Scientist: The binder covers a largely hydrophobic sheet of strands, edged by polar and charged residues, on a target known simply as a cytoplasmic protein, possibly one domain of it.

The target sequence is: MRDNDPLVTNPELYTLIFENDRVRVLRYLDHPGDRTAPHSHPDSVMVTLSDFTRRITAGEREVEVDLPAGQARWVAAQQHAGENIGTSRTHSIFIELKEPQPAHLTTPIDTIGPTSH

The starting binder is: GEEFSDEEEEIVRAAELLLQFFAVPRESDDEGEAAEAFLEDFEDASEAELEIVINVLEALAPFGVFPIAEVFIEKFREKLEEARRRRRRASS

Structure prediction before any mutation:
Amino acid sequence: MRDNDPLVTNPELYTLIFENDRVRVLRYLDHPGDRTAPHSHPDSVMVTLSDFTRRITAGEREVEVDLPAGQARWVAAQQHAGENIGTSRTHSIFIELKEPQPAHLTTPIDTIGPTSH
Amino acid sequence: GEEFSDEEEEIVRAAELLLQFFAVPRESDDEGEAAEAFLEDFEDASEAELEIVINVLEALAPFGVFPIAEVFIEKFREKLEEARRRRRRASS
Repeated sequence: MRDNDPLVTNPELYTLIFENDRVRVLRYLDHPGDRTAPHSHPDSVMVTLSDFTRRITAGEREVEVDLPAGQARWVAAQQHAGENIGTSRTHSIFIELKEPQPAHLTTPIDTIGPTSH
Repeated sequence: GEEFSDEEEEIVRAAELLLQFFAVPRESDDEGEAAEAFLEDFEDASEAELEIVINVLEALAPFGVFPIAEVFIEKFREKLEEARRRRRRASS
């Protein structure tokens, strides 16, 4: 089964920084107007390295996020695509978690990306 | 290749060092040595590096992935407050 790995689907935008048996860390970098192909993230923490504004879509749902640099935000496992709709580059790090999350921590953490109803 | 600001590269490097520390097996005999080495790597950390390391540790702490994270959060908060005090004195 294909899992829509960001490094396979968007190799020009995602770079592998570090990986071990607990985490995989990717750098994401784009410029205004850039778009990703759809891809999947496991549960992860996104660290913002620049101010950016993005449109994130999953199926027919979308949200716009406007985040300052220096944030660490939860990204629940999801499949999505993104577009830089701002005036600055998107520079961020994704810390992908390989271990299952403890059941008592699965919700209700705010997440980046479109939510299901 | 894209050129990054010195600040952006510092933040990326701080995140990489943090994750290398957390690569050490949980509850191993080596955990204390790795923690000490990690604190030494951040002895001269900038305010920006400290802020992002604290934010990452805080985001990860509820999930239990890095069980010693709260000890590091407290130590880094102390360093951050010292750095902020030095900046305020230098600007007065």

Colleague: The binder lays helices 1 and 3 across that sheet. All structures and outcomes here are computed predictions rather than measurements.

Scientist: What does V12I+F63N do to the starting binder?

Colleague: V12 in helix 1 touches target I93, while F63 in helix 3 meets target W74, Q101, L105 and I109. The variant ranks better and becomes the reference. I12 contacts target L49, and N63 keeps W74 and Q101. Either mutation could be responsible.

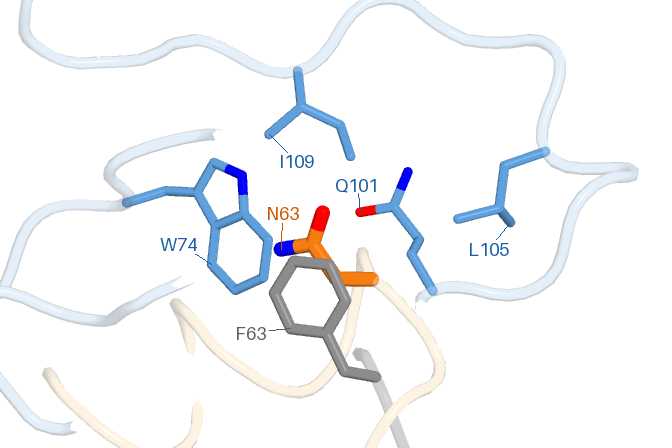
F63N beside target W74, Q101, L105 and I109, with the old side chain gray, the new one orange and target residues blue. In every panel, a dashed line is a polar contact in that particular model; only those that persist from model to model count as bonds in the text.

Scientist: And E8R, in helix 1?

Colleague: E8 forms a salt bridge with target R89 and a hydrogen bond to target H91. Predicted affinity decreases sharply. No reliable binding arrangement emerges, plausibly because arginine removes the pairing and brings two positive charges together.

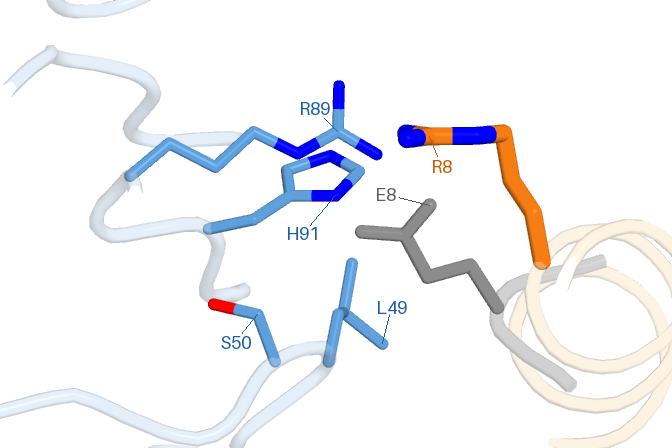
E8R, overlaid on the reference pose, near target L49, S50, R89 and H91.

Scientist: What about F4Y+F22M+N55L+L60F?

Colleague: F4 rests against target R27 and H91, F22 against target V23, and L60 against target V45 and L97. Hydrogen bonds join F22's backbone to target N20, and N55 to the backbone of target G70. The variant ranks far worse. It cannot be placed confidently, and no single mutation can be blamed.

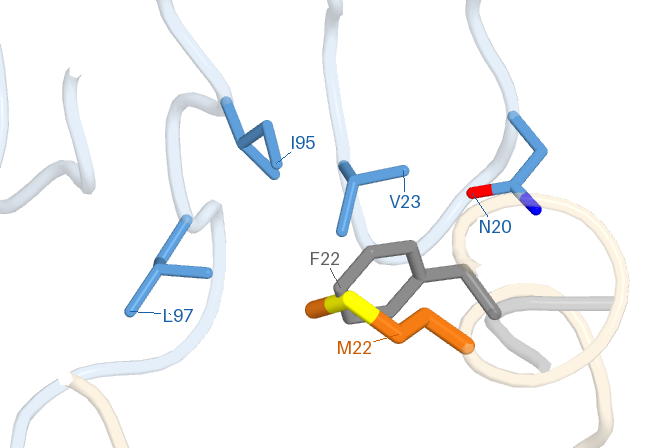
F22M with target N20, V23, I95 and L97.

Scientist: How does I52W fare?

Colleague: I52 in helix 3 sits against target V47 and G70. The mutation is predicted to be deleterious. Tryptophan also reaches target L49, but binder I12 loses that contact and L60 loses target L97, suggesting that the large ring displaces other packing.

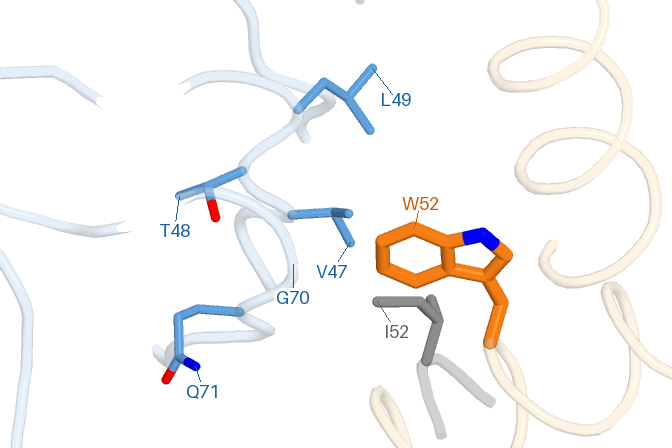
I52W beside target V47, L49 and G70.

Scientist: What happens with E8A?

Colleague: This removes the carboxylate that engages target R89 and H91. It ranks far worse, with no dependable pose. Since alanine adds no positive charge, losing glutamate's interactions seems enough to unsettle this reference.

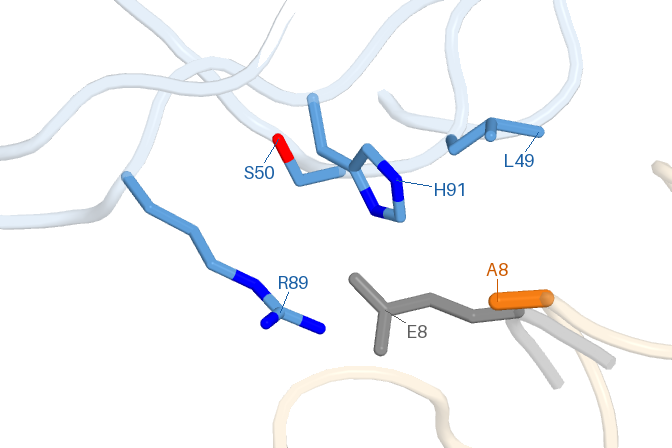
E8A near target L49, S50, R89 and H91.

Scientist: And lengthening an amide side chain with N63Q?

Colleague: N63 touches target W74 and Q101. The change is predicted to be neutral, so asparagine stays. Glutamine hydrogen-bonds to W74 and touches target P108, without evident advantage.

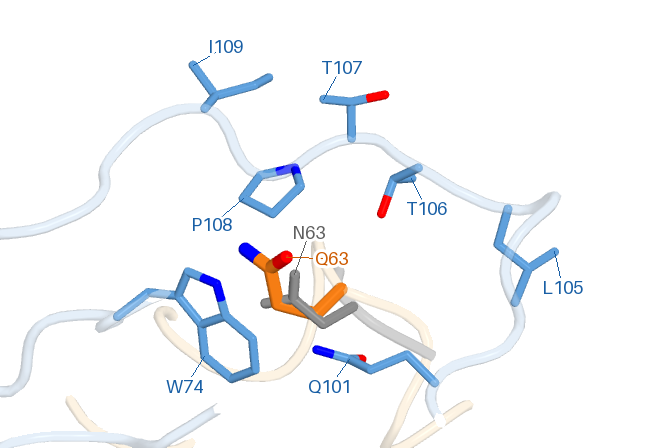
N63Q with target W74, Q101 and P108.

Scientist: What of S5D+E8R+F22L+L60M?

Colleague: S5 grazes target R89, E8 engages R89 and H91, F22 meets target N20 and V23, and L60 meets target V45 and L97. Predicted affinity decreases greatly, and the placement is uncertain. E8R could suffice, given its effect alone, so this says little about the others.

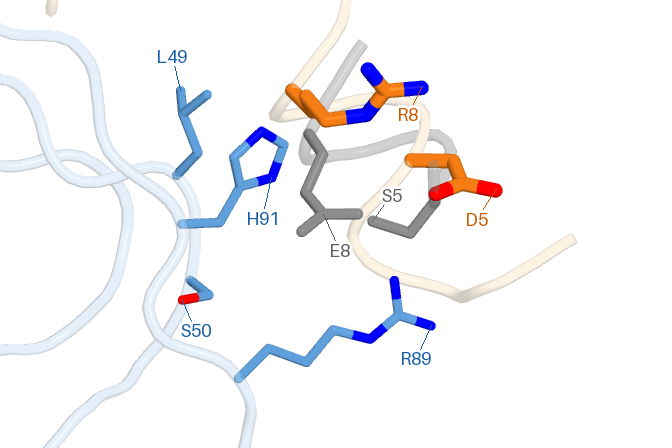
E8R and S5D near target L49, S50, R89 and H91.

Scientist: What does E16V do?

Colleague: E16 in helix 1 has no lasting target contact. The mutation is predicted to be beneficial and joins the reference. Valine touches target I95, probably suiting that hydrophobic patch better than a charge does. The binder shifts and E8 loses its salt bridge and hydrogen bond, so those are not essential in every pose.

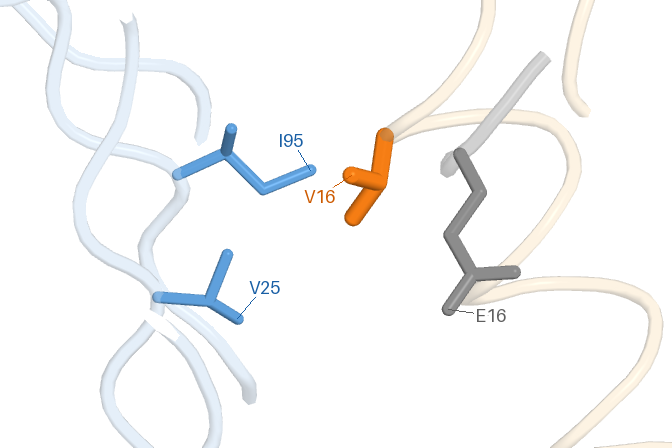
E16V near target V25 and I95, with the earlier binder overlaid on the new pose.

Scientist: And next door, A15I?

Colleague: A15 only brushes target V47 and I95. Predicted affinity increases, making this the reference. Isoleucine nestles against target V47, I93 and I95, apparently filling space that alanine leaves empty. The pose shifts again, restoring E8's salt bridge while V16 leaves I95.

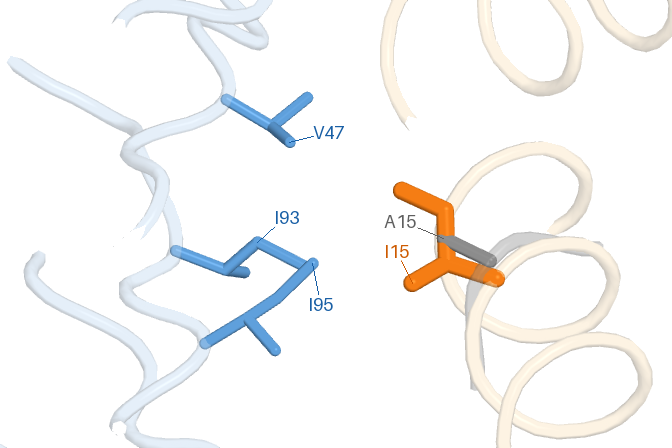
A15I with target V47, I93 and I95, the earlier binder overlaid on the new pose.

Scientist: How about N55S+V56N in helix 3?

Colleague: N55 hydrogen-bonds to the backbone of target G70, and V56 covers target I95. The pair ranks far worse and yields no trustworthy pose. Serine may be too short for the bond, or asparagine too polar for the patch.

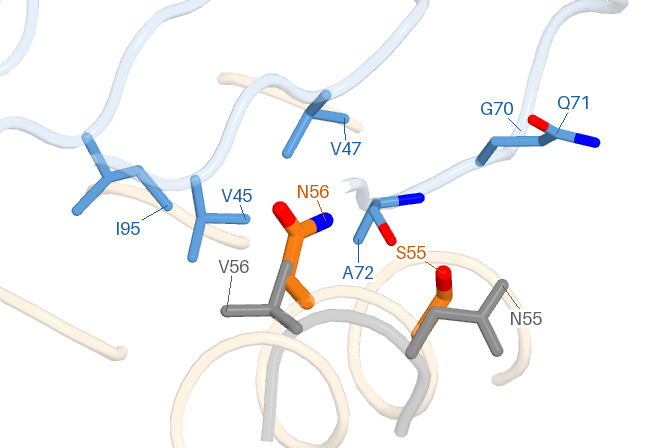
V56N and N55S, overlaid on the reference pose, near target V45, V47, G70 and I95.

Scientist: What about I12T+R13E+L60F+N63K?

Colleague: I12 touches target I17, L49 and I93, while R13 has no steady partner. L60 meets target V45 and L97, and N63 meets target W74. The variant ranks better and becomes the reference. F60 adds target W74 and I95 to leucine's contacts, K63 keeps W74, T12 makes only glancing contact, and E13 remains free. Broader aromatic packing may help, but its contribution is not isolated.

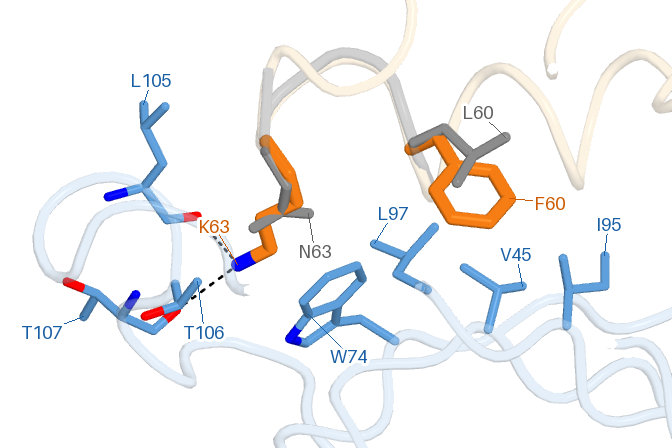
N63K and L60F with target V45, W74, I95 and L97.

Scientist: And P62A?

Colleague: P62 in helix 3 skims target L105. Predicted affinity is about unchanged, and proline stays. Alanine has no persistent contact, consistent with a peripheral position.

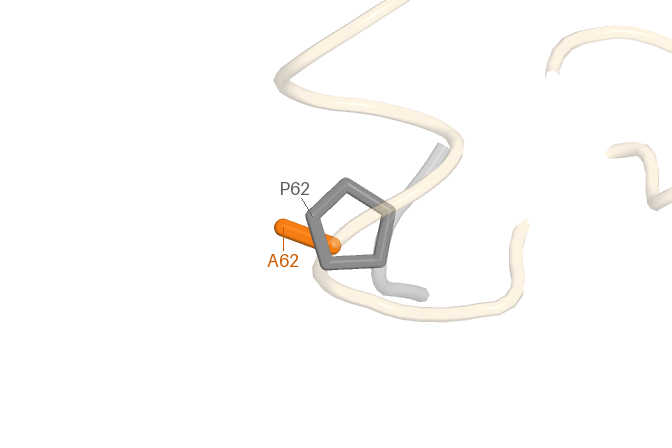
P62A, with no target residue close enough to draw.

Scientist: What does D41E do in helix 2?

Colleague: D41 makes no regular contact with the target. The mutation is predicted to be neutral and is not kept. Glutamate makes none either and preserves the charge, which probably explains the result.

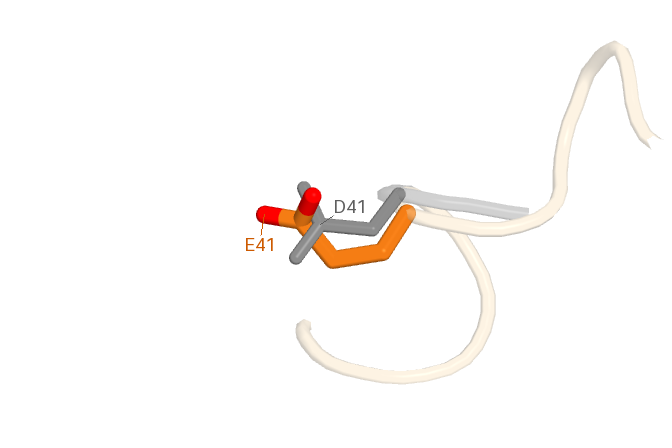
D41E, with no target residue within drawing range.

Scientist: How does F4V+T12I+F60L+K63A compare?

Colleague: F4 covers target R27, L29 and H91, and T12 lightly touches the sheet. F60 spans target V45, W74, I95 and L97, and K63 also meets W74. The variant ranks about the same, so the reference stands. V4 keeps only H91, L60 keeps V45 and L97, and A63 keeps W74, while I12 settles against target L49 and I93. Gains may offset losses, or each change may matter little.

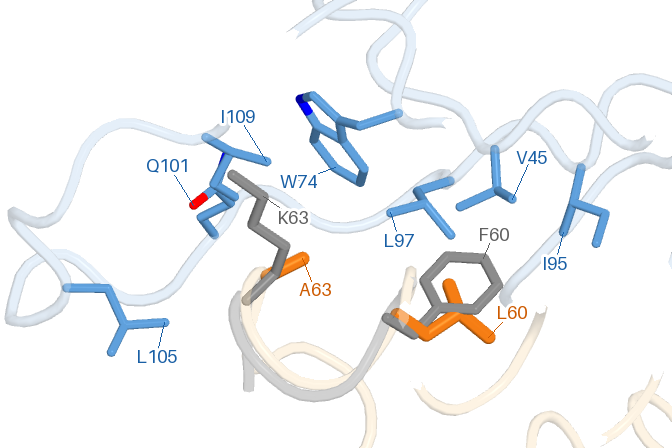
K63A and F60L with target V45, W74, I95 and L97.

Scientist: What happens with A23L+A59L?

Colleague: The loop residue A23 touches target V23 and hydrogen-bonds through its backbone to target N20. A59 in helix 3 faces target V45 and A72. The pair is predicted to be deleterious. L23 touches target R22 and V23 without the N20 bond, L59 additionally reaches target R73, and binder N55 loses its bond to target G70. The extra bulk may disturb the fit.

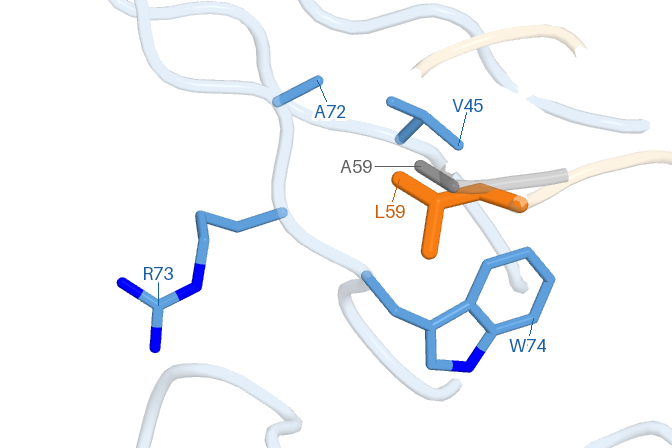
A59L beside target V45, A72, R73 and W74.

Scientist: And F42L+A59L?

Colleague: F42 in helix 2 has no stable target contact, and A59 again faces target V45 and A72. This ranks worse. L42 stays off the target, L59 reaches target R73, and N55's bond disappears again. The repetition points to crowding at binder position 59, although A59L never appears alone.

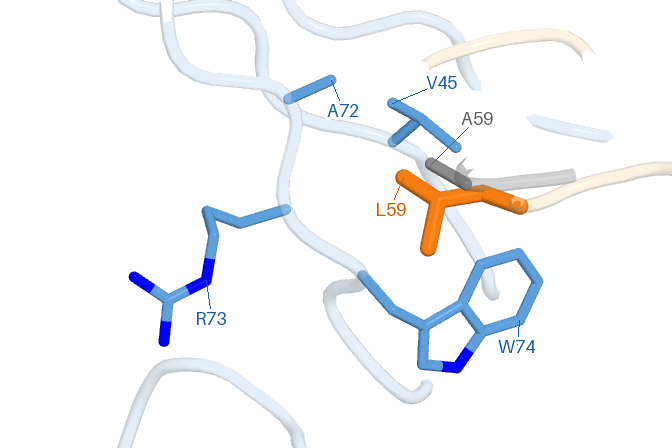
A59L in this pairing, with target V45, A72, R73 and W74.

Scientist: What about F22E?

Colleague: F22, at the end of helix 1, just grazes target R22. Predicted affinity decreases. Glutamate also only grazes R22, forming no salt bridge, and binder A23 loses target N20 and V23. Phenylalanine may help position that loop, though its own target contacts do not explain the result.

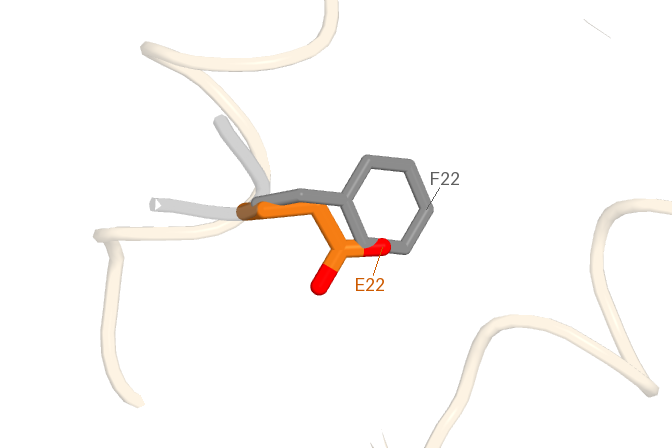
F22E, with no target residue near enough to show.

Scientist: And E9R+I11Y+I15R+L19I?

Colleague: Along helix 1, E9 forms a salt bridge with target R27, I11 touches target L49, I15 covers target V47 and I95, and L19 also meets I95. The variant is predicted to be strongly deleterious, with no convincing pose. Charge reversal at 9 and a buried charge at 15 are plausible causes, but the mutations cannot be separated.

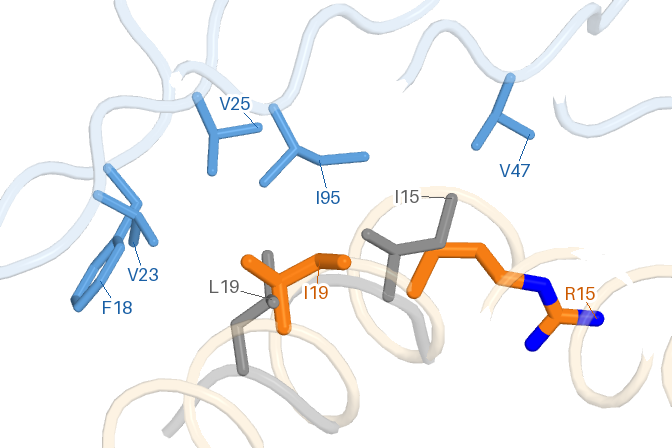
L19I and I15R near target F18, V23, V25, V47 and I95.

Scientist: Which design ranks best overall?

Colleague: The reference established by I12T+R13E+L60F+N63K. It ranks far better than the start, has a confidently predicted interface, and differs from the start by V12T+R13E+A15I+E16V+L60F+F63K.

Its sequence is: GEEFSDEEEEITEAIVLLLQFFAVPRESDDEGEAAEAFLEDFEDASEAELEIVINVLEAFAPKGVFPIAEVFIEKFREKLEEARRRRRRASS

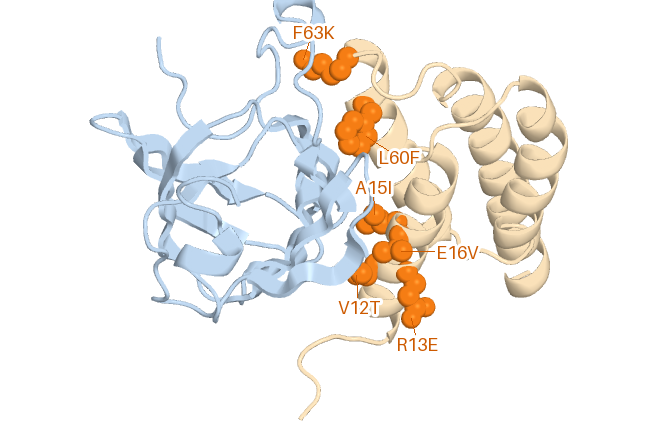
The final complex, with the target pale blue, the binder pale orange and side chains that differ from the start as orange spheres.

Scientist: So what does this target want from a binder?

Colleague: The predictions favor hydrophobic coverage of the sheet around target V45, V47 and I95, supplied by binder I15, L19, I52, V56, A59 and F60, with I11 on target L49 and V16 on target F18. The clearest support is for branched hydrophobic side chains at 15 and 16. Both leucine and phenylalanine appear workable at 60, and 63 accepts varied chemistry.

Around that core, they favor glutamate at binder position 8, facing target R89 and H91. Binder E9 pairing with target R27 and N55 bonding to target G70 also look worth keeping, though that evidence comes from combined mutations. They disfavor arginine or alanine at 8, tryptophan at 52 and glutamate at 22 and, less certainly, bulk at 59 or polar side chains at 15 and 56.